# Nanobody mutations at the interface with an MmcQ/YjbR family protein

The target is an MmcQ/YjbR family DNA-binding protein from Pseudomonadota.

Target sequence: MTFDDVRKLTLAWPEVEDGTSYGTSALKVRKKMLARLKEDGDSLVMPGIPADERDMLVASQPKVFYFTDHYKDYPMVLIRLSKTKRATVEPLLRRQWRALASKAAVRAFDHSQKS

Starting nanobody, numbered sequentially rather than by an antibody scheme: ELQLVESGGGLVQAGGSLTVSCAASGFTSSNYSNHWSRQAPGKERELVATITSSGKIPYADTVKGRFTISRDNAKNTLYLQMNSLKPEDTAMYYCARLEFDRGSQLYWGQGTQVTVSG

Co-folded model of the target and the binder:
């Protein structure tokens, strides 16, 4: 998948906005970063992932998930978008969006998804 | 939904052995990994061992050679065999499952306490 695929997916969610962070494209929720494109043009930077979960993601799929030594003490994960698919990335993005979005937006989204 | 329940924790003397278990119930996909993590008092939770969907088994350096993760797919149960236990292994032990193809991605159990006394 590509960063444009991530934008198309997440901009459909309440309170998601397109912007920039650190000179690259970013997706924000209530002015906080949901994700950004890394300078390599392929890696997604996703903050808000606790270190133990990041370590699980990396251990589970090391070709997809990674971090660098510079970031080892930060709660974040890097995702090689070219090595993965929407089904892997969307649940992580949606969970992080739920943590950043207003409670009202989350409830409205959940109501619209029930059948 | 998927529920994870740990058991088998307890008090053990240094140098001893203990096995903790994690029973899983509910529907899941076939594309998931199983994990044991632990949290000692005053410390962050740390990954201890993983079984990937492809069957690779990475361990934290602090437990290599002493701990063995395994699973019984027929019983939907994950195990952690802990040998040569040290006081620094004292922690709440959590099982976790990462699912890659479904809406909720990370599931945690409630934890089971392991206490290693000198």
């Amino acid at each position: 998948m590509t960063f444009d695929d991530v934008r198309k997916l997440t901009l459909a969610w309440p309170e998601v906005e397109d912007g920039t962070s650190y000179g690259t494209s970013a997706l924000k929720v209530r002015k906080k970063m949901l994700a950004r494109l890394k300078e390599d043009g392929d890696s997604l930077v996703m903050p808000g992932i606790p270190a133990d979960e990041r370590d699980m993601l990396v251990a589970s799929q090391p070709k997809v998930f990674y971090f660098t030594d510079h970031y080892k003490d930060y709660p974040m994960v890097l995702i090689r978008l070219s090595k993965t698919k929407r089904a892997t990335v969307e649940p992580l993005l949606r969970r992080q969006w739920r943590a950043l979005a207003s409670k009202a937006a989350v409830r409205a989204f959940d109501h619209s998804q029930k059948s | 939904e998927l529920q994870l329940v740990e058991s088998g924790g307890g008090l053990v003397q240094a140098g001893g052995s203990l096995t903790v278990s994690c029973a899983a119930s509910g529907f899941t996909s076939s594309n998931y990994s199983n994990h044991w993590s632990r949290q000692a008092p005053g410390k962050e939770r740390e990954l201890v061992a993983t079984i990937t969907s492809s069957g690779k088994i990475p361990y934290a350096d602090t437990v290599k050679g002493r701990f063995t993760i395994s699973r019984d797919n027929a019983k939907n149960t994950l195990y952690l065999q802990m040998n040569s236990l040290k006081p620094e292994d004292t922690a709440m032990y959590y099982c976790a499952r990462l699912e890659f193809d479904r809406g909720s991605q990370l599931y945690w159990g409630q934890g089971t306490q392991v206490t290693v006394s000198g």

All structures and effects described here are computational predictions, and none has been confirmed by experiment.

## Positions across the three CDRs

The first mutant combines S33R in CDR1 with L106F in CDR3. In the starting design, the initial template, Ser33 hydrogen-bonds to target Ser60 and Leu106 rests against target Glu53. The pair is predicted to be severely damaging. No reliable binding mode emerges, so crowding by either larger side chain is only a conjecture.

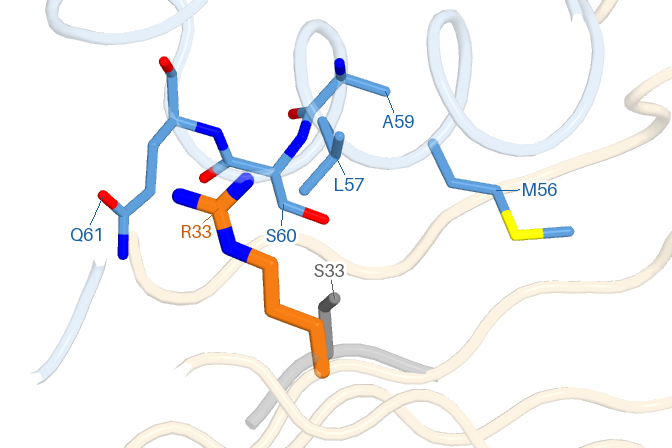
S33R superimposed on the template's pose near target Met56, Ala59 and Ser60, with the old side chain in gray, the new one in orange and target residues in blue. Each close-up shows one of several predicted models, with close polar atoms joined by dashes; the description keeps to bonds found in a majority of the models.

S54D and P58E both lie in CDR2, where Ser54 has no stable contact and Pro58 only grazes target Ala59. Together they are predicted to improve binding, and this mutant becomes the template. Neither acidic residue gains a contact, but the framework does: Ser37 hydrogen-bonds to target Asp52, Leu47 lies against the same residue, and Arg45 adds a salt bridge to target Glu53. Some contacts lapse, including those of binder His35 and Thr52 with target Ser60. The benefit may come from a small shift that seats the framework better.

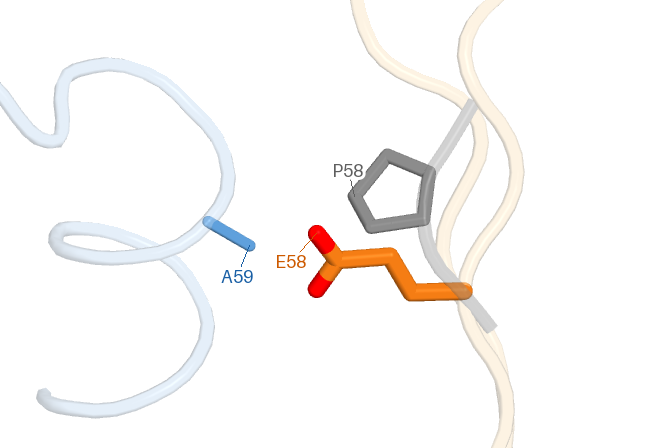
P58E beside target Ala59.

In CDR3, L98W enlarges a leucine that contacts target Met56 and Leu57, while F100L shrinks a phenylalanine lying on target Ser60 and Gln61. The combination is predicted to be tolerated but is not carried forward. Trp98 keeps the leucine's partners and reaches target Leu92, which binder Ser104 releases, whereas Leu100 merely brushes target Gln61. A gain at one position may offset a loss at the other.

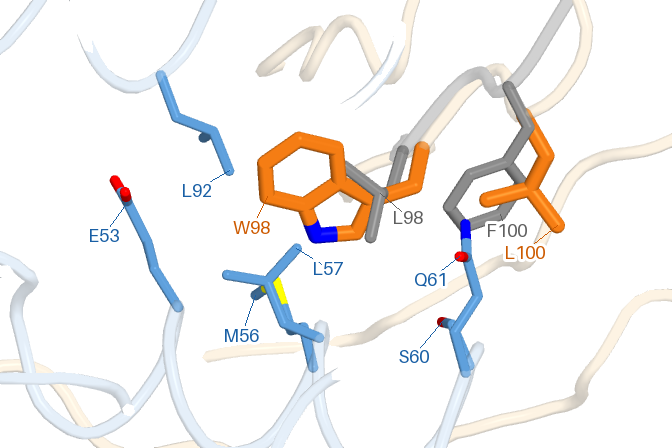
L98W and F100L with target Met56, Leu57, Ser60, Gln61 and Leu92.

Another mutant pairs S33E, at the serine bonded to target Ser60, with L98Y, at the leucine covering target Met56 and Leu57. Binding is predicted to be greatly diminished. The nanobody cannot be placed with confidence, which leaves no contacts to show whether the new charge or the new ring is responsible.

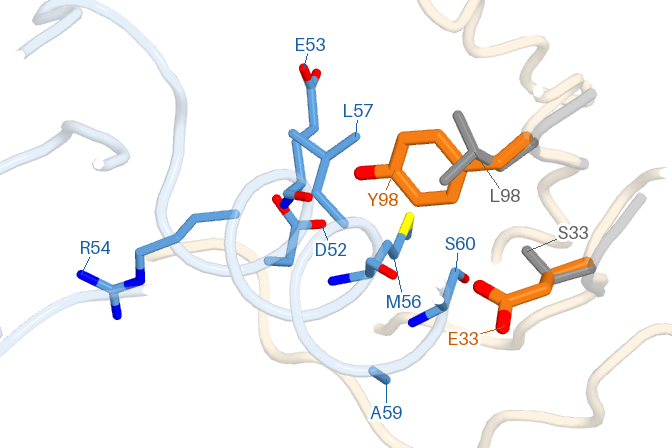
L98Y and S33E superimposed on the template's pose, near target Met56, Leu57 and Ser60.

Y32A removes a CDR1 ring that has no lasting contact with the target, and E58H replaces the glutamate that skims target Ala59. These mutations are predicted to be advantageous, and both enter the template. His58 settles against target Ala59, and binder Phe100 extends to target Leu57, Phe65 and Thr88, although Ser104 leaves target Leu92. Fuller burial of Phe100 plausibly explains the gain, but neither mutation can be credited alone.

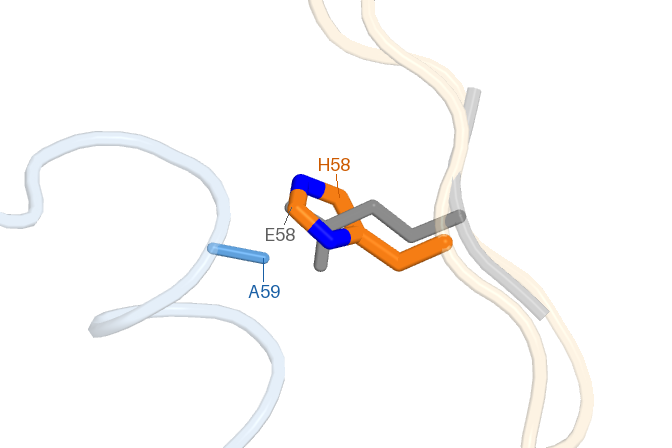
E58H next to target Ala59.

## Side chains around target Met56, Ala59 and Ser60

F100D puts a short acid in place of the ring that now spans target Leu57, Ser60, Gln61, Phe65 and Thr88. It is predicted to impair binding. Asp100 makes only faint contact with target Ser60 and Gln61, and hydrogen bonds are lost between binder Ser33 and target Ser60 and between the backbones of binder Ser104 and target Ala87. A carboxylate is probably too small and too costly to dehydrate for this partly hydrophobic site.

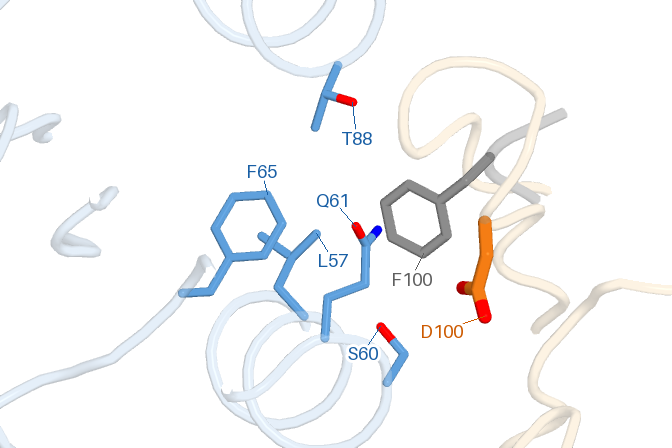
F100D among target Leu57, Ser60, Gln61, Phe65 and Thr88.

Thr50 in CDR2 sits against target Ala59, and T50L makes it longer and nonpolar. The mutation is predicted to diminish binding sharply. Leu50 still meets target Ala59, as binder Thr52 now does, and Trp108 gains contacts with target Asp52 and Glu53. However, binder Arg45, Leu47 and His58 lose their packing against target Asp52, Met56 and Ala59, respectively. The leucine seems to act as a wedge that displaces its neighbours.

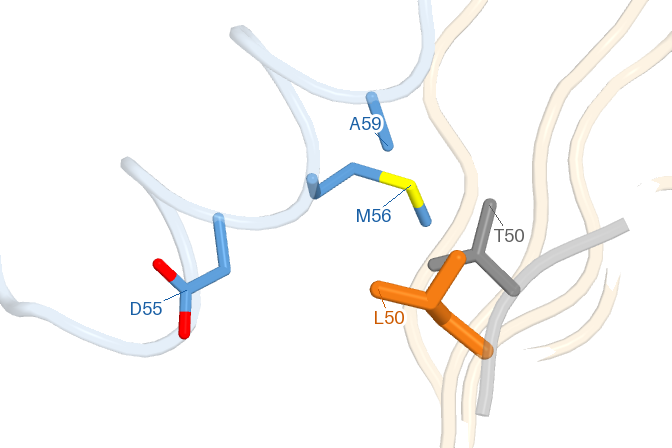
T50L facing target Asp55, Met56 and Ala59.

H35R alters a CDR1 histidine that leans on target Met56, and the accompanying G103L adds a side chain where CDR3 passes lightly over target Ala87 and Thr88. This mutant is predicted to be highly damaging, and it yields no dependable complex. A charge beside the methionine or lost loop flexibility could each be to blame.

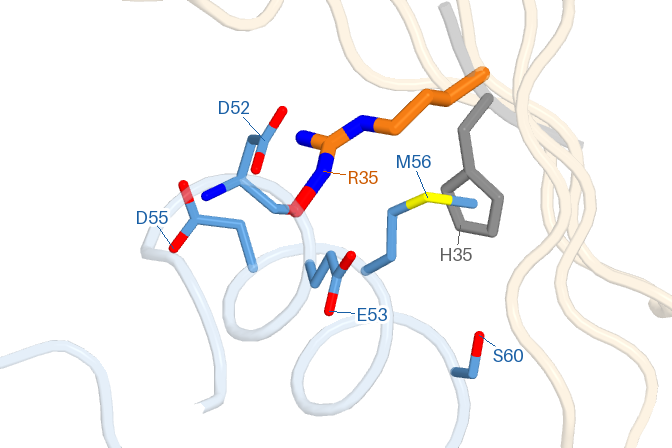
H35R with target Asp52, Glu53, Asp55, Met56 and Ser60.

S33T adds a methyl group to the serine bonded to target Ser60. It comes with S104N, at a CDR3 serine that shares a backbone hydrogen bond with target Ala87, touches target Thr88 and bonds to that residue's backbone. The two are predicted to impair binding severely. Thr33 touches target Ser60 without the hydrogen bond, and Asn104 retains only the bond to target Thr88. Binder Leu98 also loses target Met56, and Phe100 loses target Leu57 and Phe65, suggesting that small polar contacts help position the hydrophobic ones.

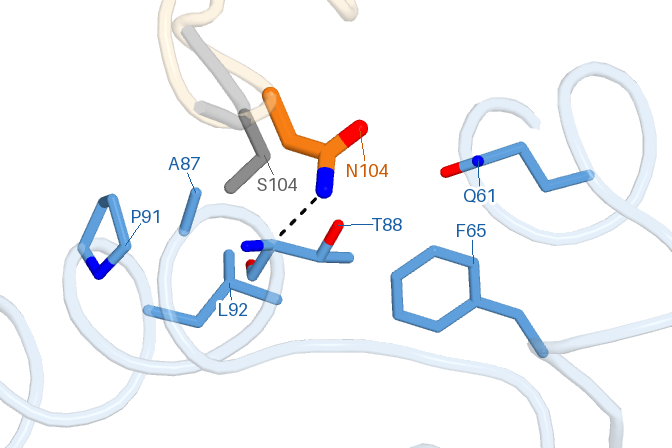
S104N near target Ala87, Thr88, Pro91 and Leu92.

With H35Y and G103A, the histidine on target Met56 becomes a larger aromatic residue, and the glycine beside target Ala87 and Thr88 gains a methyl group. A large loss of binding is predicted. Tyr35 keeps the methionine contact and hydrogen-bonds to target Ser60 and the Met56 backbone, while Ala103 meets target Ala87. Yet binder Leu98, Phe100 and His58 part from target Met56, Leu57 and Ala59, respectively. The added hydrogen bonds apparently do not repay the disturbed packing.

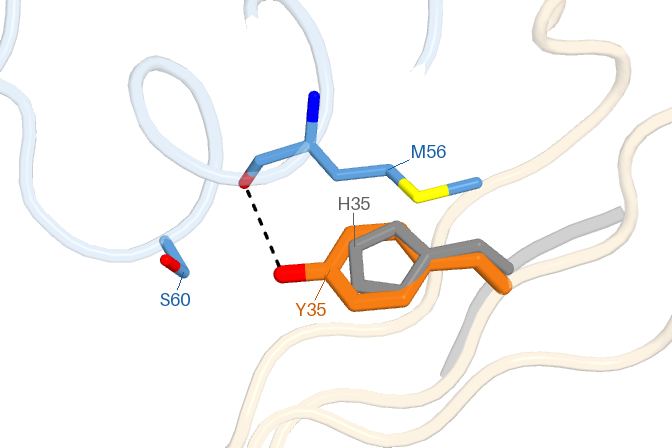
H35Y alongside target Met56 and Ser60.

S33Q lengthens the binder's hydrogen-bonding partner for target Ser60, and F100L removes the ring lodged among target Leu57, Phe65 and their neighbours. The pair is predicted to be damaging. Gln33 bonds to the backbone of target Met56 and contacts target Ala59 and Ser60, but Leu100 scarcely reaches that serine, and binder Thr50 and His58 leave target Ala59. New contacts from binder residues 104 to 106 seem insufficient to compensate.

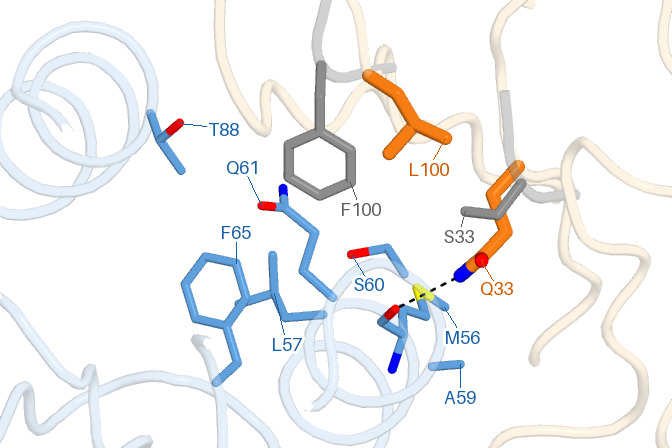
F100L and S33Q with target Met56, Leu57, Ala59, Ser60 and Phe65.

H35I and G103V introduce branched aliphatic side chains at the histidine contacting target Met56 and the glycine bordering target Ala87 and Thr88. They are predicted to diminish binding greatly, and no trustworthy arrangement of the complex results. Because binder positions 35 and 103 have always changed together, the sensitivity could belong to either or both.

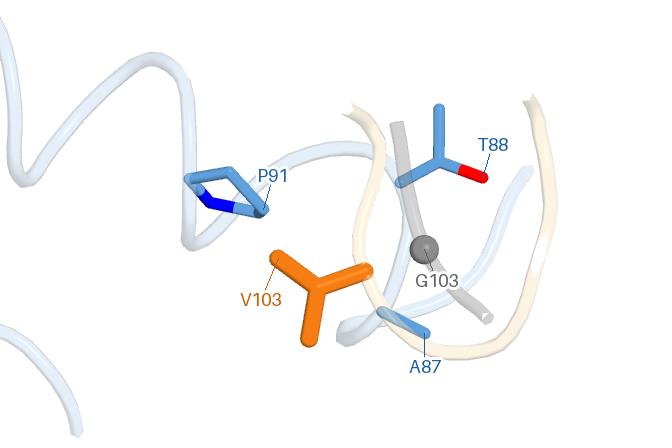
G103V superimposed on the template's pose, beside target Ala87, Thr88 and Pro91.

L98E places a charge where the binder's leucine covers target Met56 and Leu57. Binding is predicted to be impaired, so the template again stands. Glu98 hydrogen-bonds to target Ser60 instead, and binder Phe100 loses target Leu57, Ser60 and Phe65. Together with the tryptophan tolerated earlier, this suggests that position 98 needs to present a nonpolar surface.

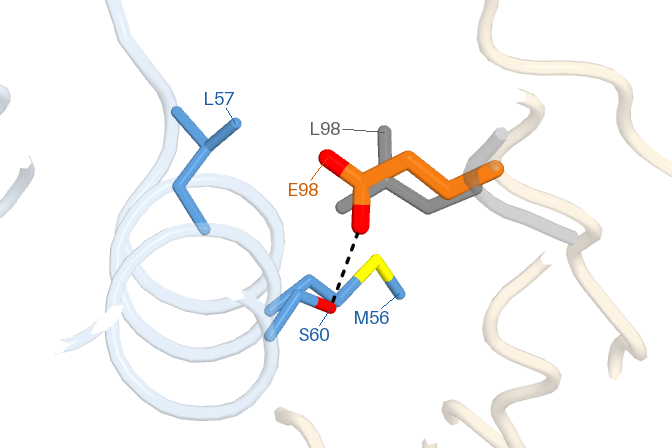
L98E with target Met56, Leu57 and Ser60.

## The CDR3 flank and the interface rim

S104L removes the hydroxyl from the serine that hydrogen-bonds to the backbones of target Ala87 and Thr88. The mutation is predicted to boost binding and joins the template. Leu104 gives up the bond to target Thr88 but still lies against it, preserves the main-chain bond to target Ala87, and adds contact with target Leu92. Burial of one leucine against another probably outweighs the lost polar interaction.

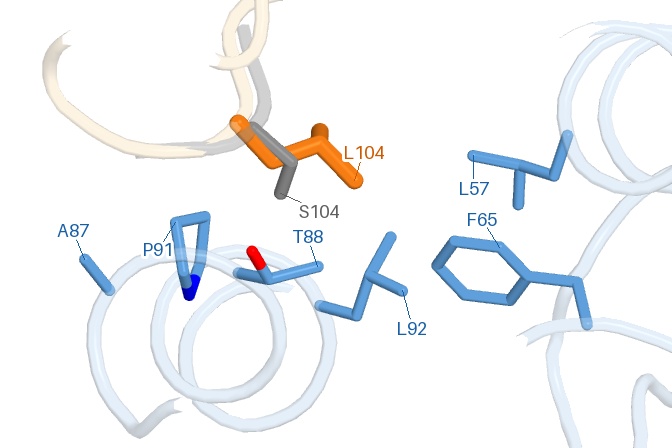
S104L among target Leu57, Phe65, Ala87, Thr88 and Leu92.

L106I moves the branch point of the leucine resting on target Glu53. It is predicted to be tolerated, with no gain to carry forward. Ile106 only skims target Glu53, Leu92 and Arg95, and Phe100 loses target Thr88. Meanwhile binder Leu104 reaches target Leu57 and Trp108 engages target Asp52 and Glu53, so the changes appear to cancel.

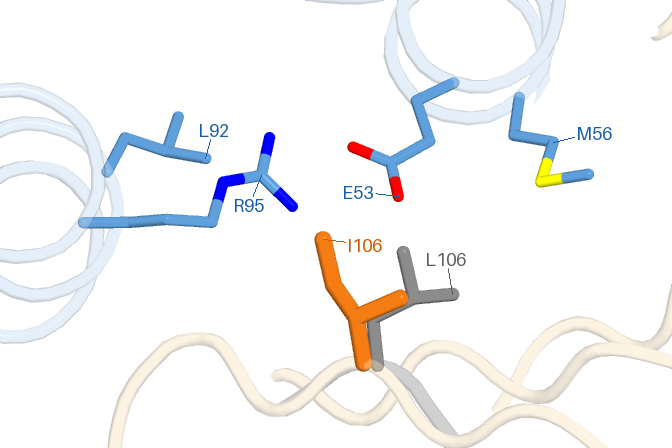
L106I near target Glu53, Met56, Leu92 and Arg95.

H58E restores glutamate where the binder's histidine contacts target Ala59. The predicted effect is neutral, and the template keeps His58. Glu58 makes only marginal contact with that alanine, which implies that close packing here contributes little in this background.

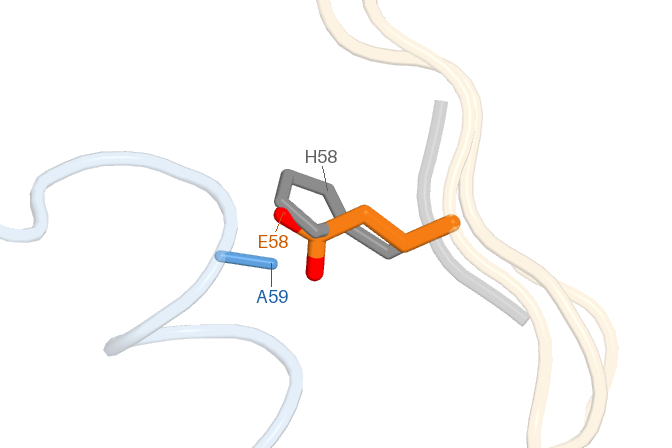
H58E beside target Ala59.

T28I, at a CDR1 threonine with no consistent contact, is combined with L106I, at the leucine on target Glu53. Binding is predicted to be essentially unchanged, and neither mutation is retained. Ile28 finds no stable partner, while the rearrangement seen with Ile106 alone recurs. Binder Arg45 also loses its salt bridge to target Glu53 and His58 leaves target Ala59, apparently at little net cost.

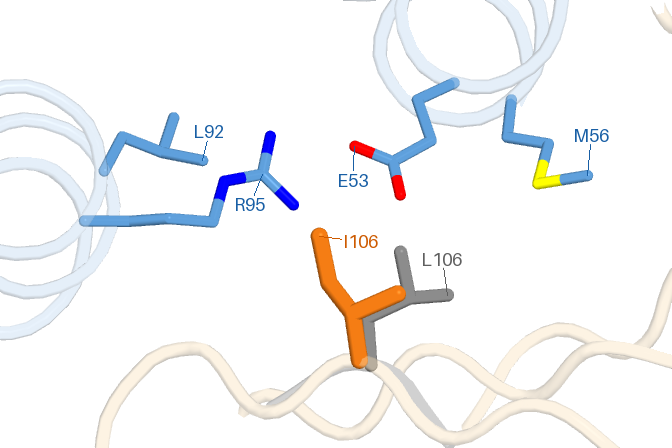
L106I in the double mutant, with target Glu53, Met56, Leu92 and Arg95.

## The interface as a whole

The best design carries Y32A, S54D, P58H and S104L. It is predicted to bind far better than the starting nanobody, and its interface is modelled with confidence.

Final sequence: ELQLVESGGGLVQAGGSLTVSCAASGFTSSNASNHWSRQAPGKERELVATITSDGKIHYADTVKGRFTISRDNAKNTLYLQMNSLKPEDTAMYYCARLEFDRGLQLYWGQGTQVTVSG

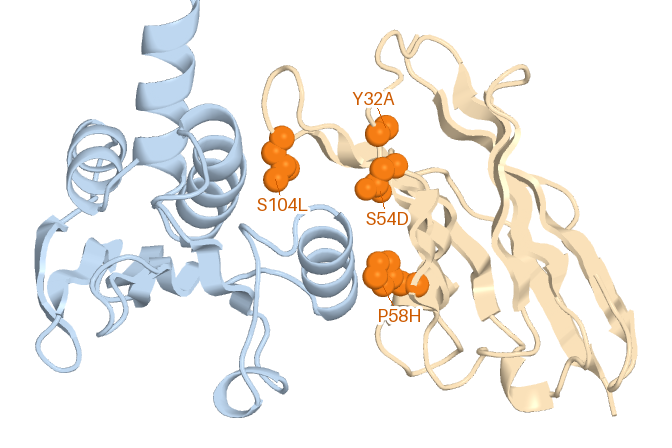
The final complex, with the target in pale blue, the binder in pale orange and the side chains that differ from the start as orange spheres.

The predictions favor a binder that covers the target helix from Asp52 to Ser60 and extends CDR3 to target Ala87, Thr88 and Leu92. Three hydrophobic CDR3 residues carry much of this surface: a nonpolar residue at 98 over target Met56 and Leu57, phenylalanine at 100 reaching target Phe65, and leucine at 104 against target Leu92. Binder His35, Leu47, Ala96 and Trp108 also surround target Met56. At the acidic end of the helix, binder Ser37 hydrogen-bonds to target Asp52 and Arg45 pairs with target Asp52 and Glu53, although the framework itself is never mutated.

The predictions also favor keeping the binder's small Ser33 and Thr50 opposite target Ser60 and Ala59, along with His35 and Gly103, though the evidence for positions 33, 35 and 103 comes only from double mutants. Binder positions 28, 58 and 106 allow some variation. The changes to avoid are acids at 98 or 100, leucine at 50, and larger side chains that gain hydrogen bonds at the expense of the modelled hydrophobic packing.